Substitutions in an antibody Fv against an XRE-family HTH transcriptional regulator

The target is a transcriptional regulator with an XRE-family HTH domain, from Pseudomonadota.

Target sequence: MPTKTHVRTYLPATQEALELMGLEIAAARKARKWSETTLAERAGISRSSVQRIERGSPKAEVGMVFELASLLGIPLFGDDRRARLASSREKAPLLPQRIRTSKPKVSDEF

Starting antibody Fv, heavy chain (HC) and light chain (LC), each numbered sequentially from its own first residue: VH: QVQLVQSGAEVKKPGASVKVSCKASGYTFGFSIMHWVRQAPGQGLEWMGEILLIYGTTNYNEKFNTRVTMTRDTSTSTVYMELSSLRSEDTAVYYCVLVPYSESDNSLEYWGQGTTVTVSS VL: DIQLTQSPSFLSASVGDRVTITCSASTSLRILEWYQQKPGKAPKLLIYTISNLESGVPSRFSGSGSGTEFTLTISSLQPEDFATYYCHQPQSIEWTFGQGTKLEIK

The predicted pose of the binder on its target:
Amino acid sequence: MPTKTHVRTYLPATQEALELMGLEIAAARKARKWSETTLAERAGISRSSVQRIERGSPKAEVGMVFELASLLGIPLFGDDRRARLASSREKAPLLPQRIRTSKPKVSDEF
Amino acid sequence: QVQLVQSGAEVKKPGASVKVSCKASGYTFGFSIMHWVRQAPGQGLEWMGEILLIYGTTNYNEKFNTRVTMTRDTSTSTVYMELSSLRSEDTAVYYCVLVPYSESDNSLEYWGQGTTVTVSS
Amino acid sequence: DIQLTQSPSFLSASVGDRVTITCSASTSLRILEWYQQKPGKAPKLLIYTISNLESGVPSRFSGSGSGTEFTLTISSLQPEDFATYYCHQPQSIEWTFGQGTKLEIK
Repeated sequence: MPTKTHVRTYLPATQEALELMGLEIAAARKARKWSETTLAERAGISRSSVQRIERGSPKAEVGMVFELASLLGIPLFGDDRRARLASSREKAPLLPQRIRTSKPKVSDEF
Repeated sequence: QVQLVQSGAEVKKPGASVKVSCKASGYTFGFSIMHWVRQAPGQGLEWMGEILLIYGTTNYNEKFNTRVTMTRDTSTSTVYMELSSLRSEDTAVYYCVLVPYSESDNSLEYWGQGTTVTVSS
Repeated sequence: DIQLTQSPSFLSASVGDRVTITCSASTSLRILEWYQQKPGKAPKLLIYTISNLESGVPSRFSGSGSGTEFTLTISSLQPEDFATYYCHQPQSIEWTFGQGTKLEIK
């Protein structure tokens, strides 16, 4: 095996968001009297994927996380999501074609 | 312990609205879900919808989706169900049902005493 | 939407009888509940998760089944058991109930 081990370290805010989403998914599931298996079946994913998401794993696929939240009635991006999405779509054509070739953002200058 | 106390009986005319309250005592709102279930005279039980108490998000039975609104007031531990554009077939007893968050497999739920709504001309 | 069909709709029986009520679901269920309702009162939970007795419910009540077929059994009827019984599924967000079984004194 390769001797190098890669360990991804996330910002505290990222770790908190992952943990909170997992806890809220688990709480909302239990409030419906659903087992992990029941939620997995409704979402079309494995029970182990539900367990990983509920533990706050950063390796869970984001699509699966959002699907579980949606099935459980957990609001994603607050209660104005549709309005924000419509606004974001409207603004996208107003951006210059070459905007992504501009100077690096501050985060790239670490 | 946990008790759900609903508002009193209502008599309404067709086309009016009714707002039924359900106050939870002995329980602090959290990840629990409040459901509303109605029963017309001599009929079975019909689920109207739910409200997730911590978020205020709702899911309604499609039959009522344009006429029903559920809200909650966390400061008074009270949930409201409003049904608009009333018809004679909306005459029923309306129940609130609290399903609390539970770590155990035991199913806990609490039913309000019911609120009779009569819709007559 | 999950449909529940109870059988029979009406049942006439005597004190001491063993009775069985069935509930058939339109899809496979892992969660099914049984309620008892007396006139003028809210429904009372008897059985949760197919076969578990709710606290304070007499042991003469039992639930069984799997897949799409479920059964409530009362092993020896008592006078207080004459009521209407409903099956119920909370497995979907949209709750559904069976049409009810009225159990009457013969």

Structures and binding outcomes alike are computed here, and no laboratory measurement stands behind them.

The first variant carries one substitution, LC I93V in CDR-L3, and is compared with the starting design, which serves as the template: the best design so far. The change is predicted to be strongly damaging, so the template stays as it is. In the template, I93 rests against the target's R32 and W34. With V93, the model no longer settles on a clear placement against the target. Valine is slightly smaller and still nonpolar, so lost reach may contribute, but the contacts alone do not explain so large a drop.

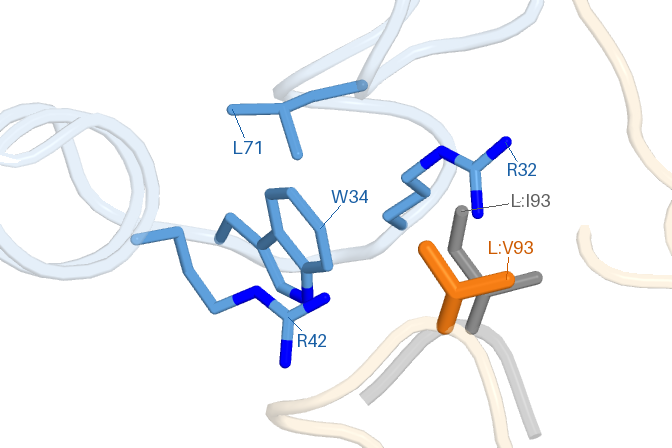
Close-up of LC I93V, with the old side chain in gray, the new one in orange and the target's R32, W34, R42 and L71 in blue. Only one of the repeated predictions is pictured each time, with dashes for its possible hydrogen bonds; the text follows the consensus of the predictions, so the two can differ.

The next variant pairs HC L108S in CDR-H3 with LC I31Y in CDR-L1. Computed binding goes down, and the template is kept. HC L108 sits at the edge of the interface, only grazing the target's K33, while LC I31 lies against the target's W34. Neither new residue has a reliable position in the model. Serine gives up nonpolar surface and tyrosine adds bulk and a hydroxyl, either of which might disturb the fit; the pair cannot be separated.

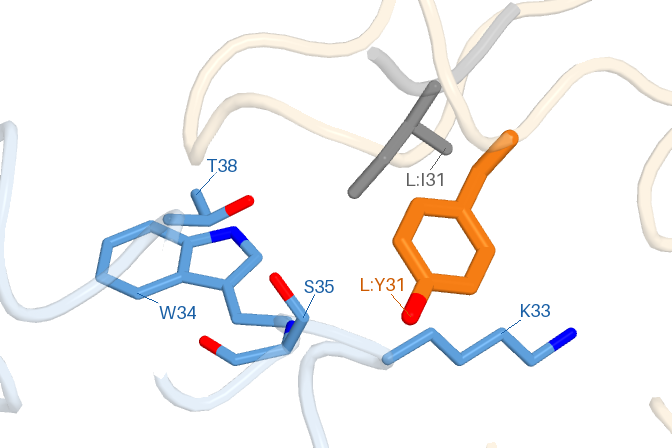
Close-up of LC I31Y, with the target's K33, W34, S35 and T38.

HC S107R, in CDR-H3, is tried alone. It is predicted to be damaging, and the template does not change. S107 hydrogen-bonds to the target's K33 and also packs against it. The arginine variant has no well-defined pose, so its new contacts cannot be read. A likely reason for the loss is charge: arginine and lysine are both positive and should repel each other at close range.

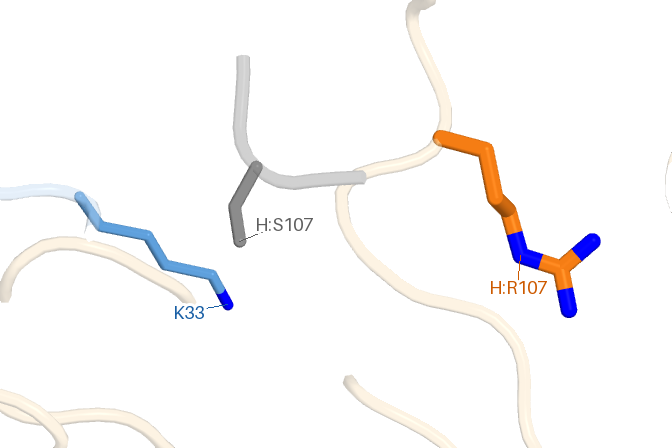
Close-up of HC S107R near the target's K33, with the variant laid onto the earlier design's pose.

Another variant combines HC L52G in CDR-H2 with LC R30Y in CDR-L1. The modelled interface deteriorates badly, and neither substitution is carried forward. In the template, HC L52 packs on the target's G73, and LC R30 forms a salt bridge with the target's E41. Glycine has no side chain to pack with, and tyrosine has no positive charge to pair with E41. Both losses plausibly matter, though the model gives no dependable pose and the result cannot be divided between them.

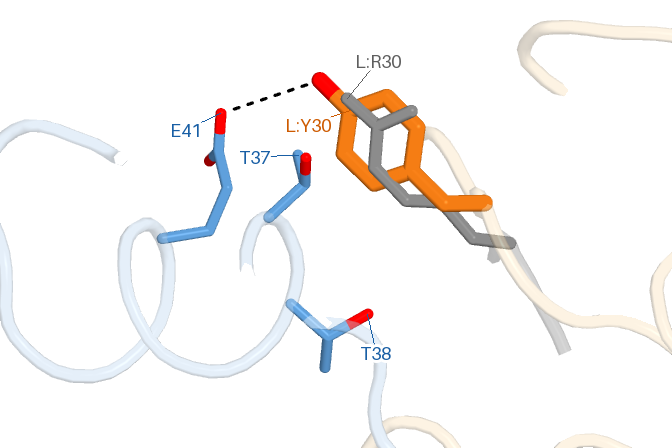
Close-up of LC R30Y, with the target's T37, T38 and E41.

HC Y55S in CDR-H2 and LC R30F in CDR-L1 come next, together. A predicted loss follows, and the template stands. HC Y55 hydrogen-bonds to the target's E24 and packs on E24, I74 and P75, while LC R30 again supplies the salt bridge to E41. Once more the variant lacks a trustworthy placement. Serine is too small to cover what tyrosine covers, and phenylalanine is uncharged, so either change could weaken the fit; the shared result does not say which does.

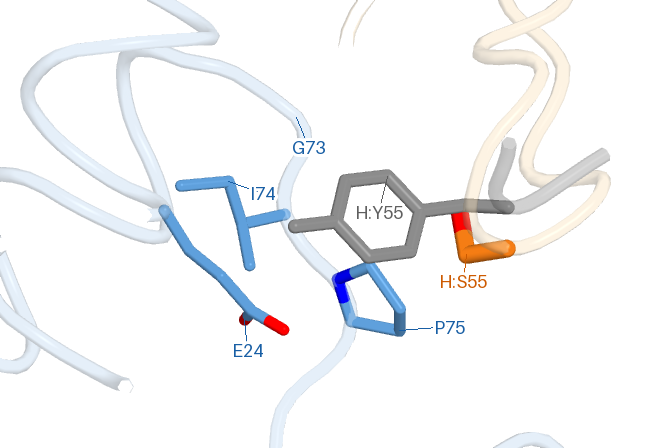
Close-up of HC Y55S, with the target's E24, G73, I74 and P75.

The following variant has a single substitution in CDR-H1, HC I33Y. It is predicted to be highly advantageous and becomes the new template. I33 packs on the target's A31 and R32. Y33 keeps both contacts and adds hydrogen bonds, one to R32 and one to the backbone of L72. There are shifts elsewhere: HC T57 now packs on G73 instead of P75, and HC S107 loses its contacts with K33. The gain probably reflects tyrosine's mix of an aromatic ring, which can pack, and a polar hydroxyl, which can hydrogen-bond.

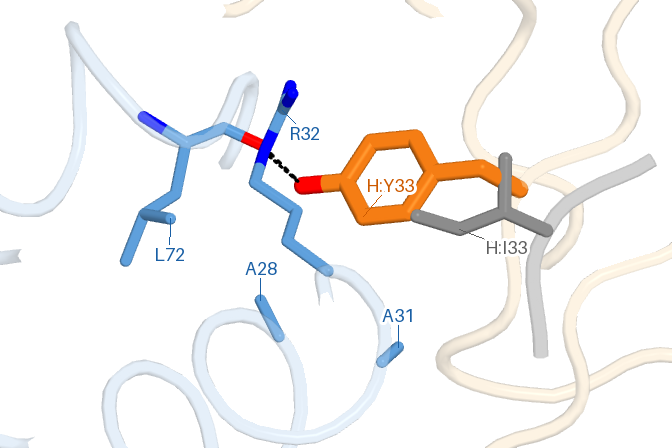
Close-up of HC I33Y, with the target's A28, A31, R32 and L72.

On this template, LC Q91F is tried in CDR-L3. Computed binding goes up, and F91 is carried forward. Q91 touches the target through its own backbone, which hydrogen-bonds to W34. That bond is absent in the variant, where the phenylalanine side chain packs on the target's T38, E41 and R42. LC I93 also gains packing on L71. The likely benefit is that a large aromatic side chain offers more contact surface than glutamine was using.

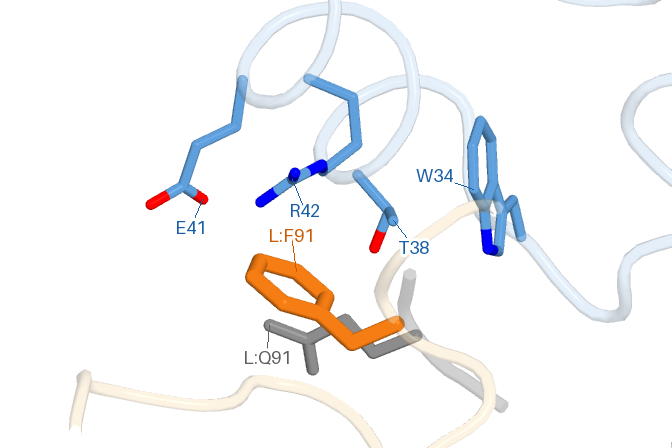
Close-up of LC Q91F, with the target's W34, T38, E41 and R42.

The same position is then changed again, by LC F91D. This is predicted to be damaging, so the template retains F91. D91 makes a salt bridge with the target's R42 and a backbone hydrogen bond to the same residue, and LC I31 regains packing on W34. What disappears is the packing of F91 on T38, E41 and R42. The new charge pair evidently does not make up for this in the model, perhaps because aspartate is small and also lies near the negative E41.

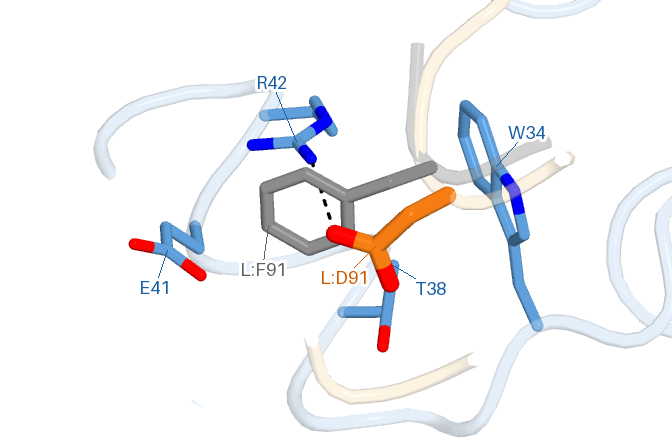
Close-up of LC F91D, with the target's W34, T38, E41 and R42.

HC N106E, in CDR-H3, is the one substitution in the next variant. It is predicted to be tolerated, with computed binding essentially unchanged, and the template is left alone. N106 only skims the target's K33, and E106 keeps no lasting contact with the target at all. An acid might be expected to attract a nearby lysine, but no such pairing appears. A side chain with so small a part in the interface plausibly has little to lose or gain.

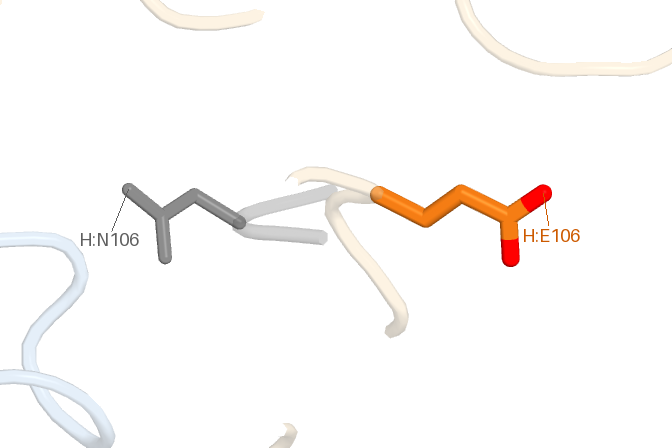
Close-up of HC N106E, with the old binder laid onto the new pose and no target residue close enough to be drawn.

HC F31W in CDR-H1 and LC P90V in CDR-L3 are tested together. The modelled interface deteriorates sharply, and the template keeps F31 and P90. HC F31 packs on the target's E24, A27 and A28; W31 holds on to E24 and A27 but not A28. LC V90 preserves the backbone hydrogen bond that P90 makes to W34. Elsewhere, HC L52 loses its packing on G73. Tryptophan's extra bulk may fit poorly beside the small alanines, but the pair is not resolved, and these modest contact changes do not fully account for the large loss.

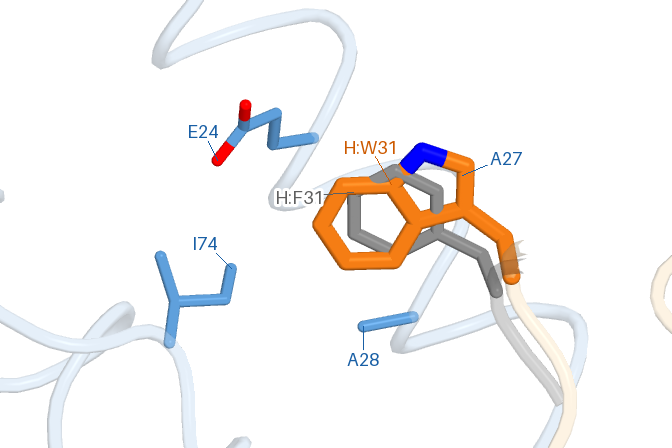
Close-up of HC F31W, with the target's E24, A27, A28 and I74.

The next pair is HC S32A in CDR-H1 with LC P90L in CDR-L3. The model shows a predicted gain, and both substitutions enter the template. HC residue 32 makes only slight contact with the target's A31, whether it is serine or alanine. LC L90 keeps the backbone hydrogen bond to W34 and adds packing on K33. Leucine's longer nonpolar side chain could lie along the carbon chain of the lysine, which makes P90L the more visible change, although no variant tests either substitution alone.

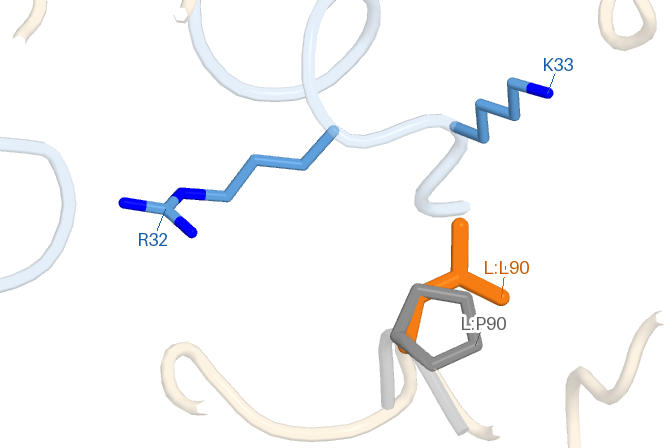
Close-up of LC P90L, with the target's R32 and K33.

HC Y33E returns to CDR-H1. It is predicted to be severely damaging, and Y33 remains in the template. Y33 now packs on the target's A28, A31 and R32, and hydrogen-bonds to R32 and to the backbone of L72. With glutamate, the complex has no clear modelled arrangement. An acid could in principle pair with R32, but it lacks the aromatic surface that lies against the two alanines, and this is a plausible source of the loss.

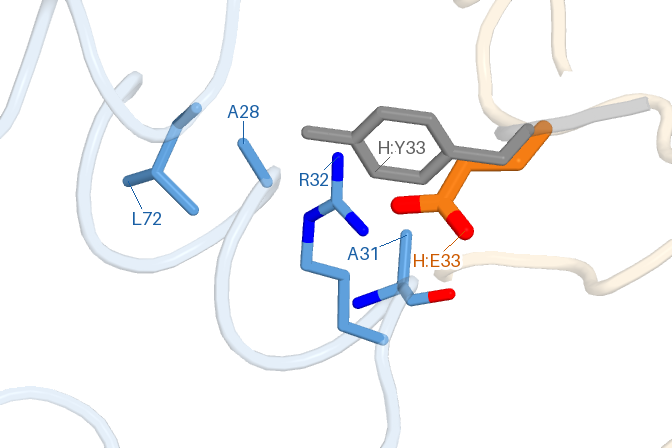
Close-up of HC Y33E, with the target's A28, A31, R32 and L72 and the variant laid onto the earlier design's pose.

HC Y33D in CDR-H1 is combined with LC R30H in CDR-L1. Here too computed binding goes down by a large margin, and the template is unchanged. HC Y33 has the contacts just described, while LC R30 now packs on the target's T37 and E41 as well as forming its salt bridge with E41. The variant's pose is too uncertain to interpret. Aspartate is smaller than tyrosine and not aromatic, and histidine is a weaker positive partner than arginine, so both may contribute; their shares are unknown.

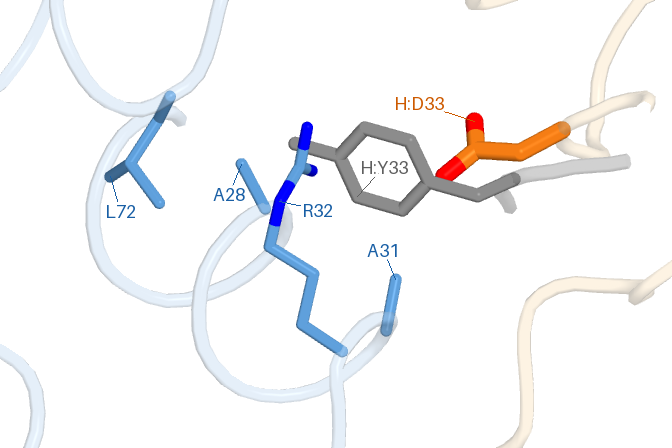
Close-up of HC Y33D, with the target's A28, A31, R32 and L72.

HC P100L in CDR-H3 and LC F91V in CDR-L3 form the next variant. The pair is predicted to be damaging and is not adopted. HC P100 lightly touches the target's K30 and A31, and L100 has no stable contact. LC F91 packs on T38, E41 and R42, whereas V91 makes only faint contact with W34, T38 and R42. HC Y101 also loses packing on A27, and HC E103 loses its salt bridge with K30. Valine's smaller surface probably explains the thinner contact at LC 91, but the overall loss belongs to the pair.

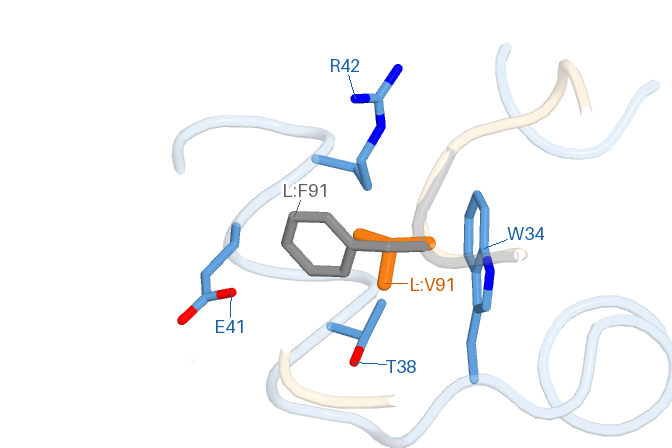
Close-up of LC F91V, with the target's W34, T38, E41 and R42.

HC Y55L is made alone in CDR-H2. It is predicted to be highly damaging, and Y55 stays. L55 still packs on the target's I74 and P75, but the hydrogen bond to E24 and the packing on that residue are gone. HC T57 gains packing on P75, while HC L52 loses G73. Since nonpolar contact survives, the missing polar link to E24 is a reasonable explanation: leucine has no hydroxyl with which to form it.

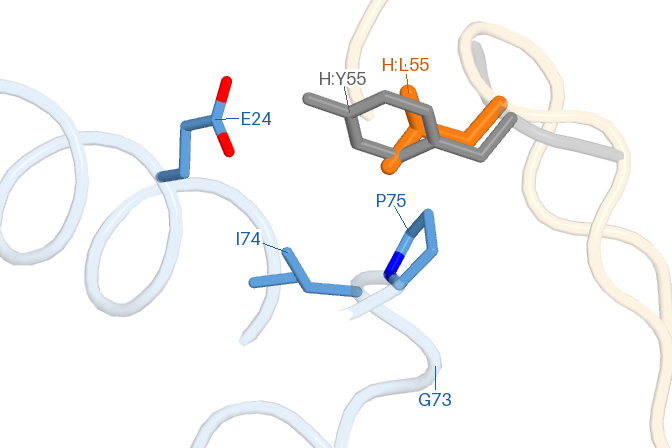
Close-up of HC Y55L, with the target's E24, G73, I74 and P75.

The best design overall is therefore the template that carries HC S32A and I33Y with LC P90L and Q91F. Its computed binding is far better than that of the starting design, and its modelled interface is well defined.

Final antibody Fv, HC and LC: VH: QVQLVQSGAEVKKPGASVKVSCKASGYTFGFAYMHWVRQAPGQGLEWMGEILLIYGTTNYNEKFNTRVTMTRDTSTSTVYMELSSLRSEDTAVYYCVLVPYSESDNSLEYWGQGTTVTVSS VL: DIQLTQSPSFLSASVGDRVTITCSASTSLRILEWYQQKPGKAPKLLIYTISNLESGVPSRFSGSGSGTEFTLTISSLQPEDFATYYCHQLFSIEWTFGQGTKLEIK

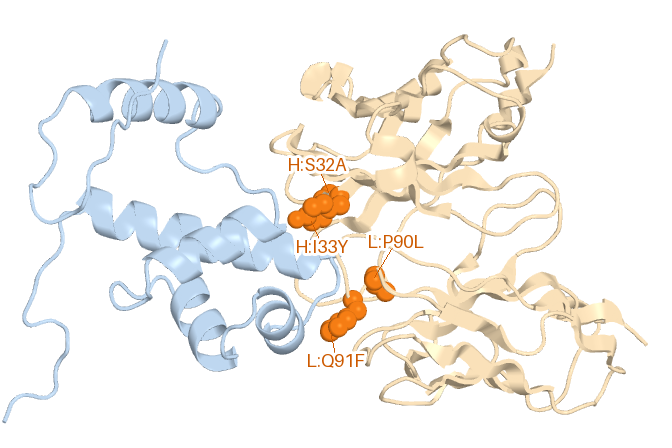
The whole final complex, with the target in pale blue, the binder in pale orange and the side chains that differ from the start as orange spheres.

For this target, the predictions favor a binder that combines aromatic packing with well-placed polar groups. HC 33 calls for tyrosine, which packs near A28 and A31 and hydrogen-bonds to R32 and the L72 backbone; isoleucine is predicted to be weaker, and acids are best avoided. HC 55 also favors tyrosine, because leucine keeps the contacts with I74 and P75 but not those with E24. At LC 91, phenylalanine is preferred over glutamine and aspartate, and probably over valine, which was tested only in a pair. LC 93 favors isoleucine over the shorter valine.

Other lessons are less certain. Leucine at LC 90 looks useful beside K33, but it arrived together with HC S32A. Arginine at LC 30 suits the acidic E41, and every variant that replaces it is predicted to be worse, though always with a second substitution present. Keeping HC F31 and L52 is likewise prudent rather than proven.

The target's K30, R32 and K33 are positive, and the final model meets them with acids at HC 50, 103 and 109 and LC 33. None of these was varied, so retaining them is a sensible inference. Adding positive charge near K33 is best avoided, as HC S107R suggests, while HC 106 appears to matter little.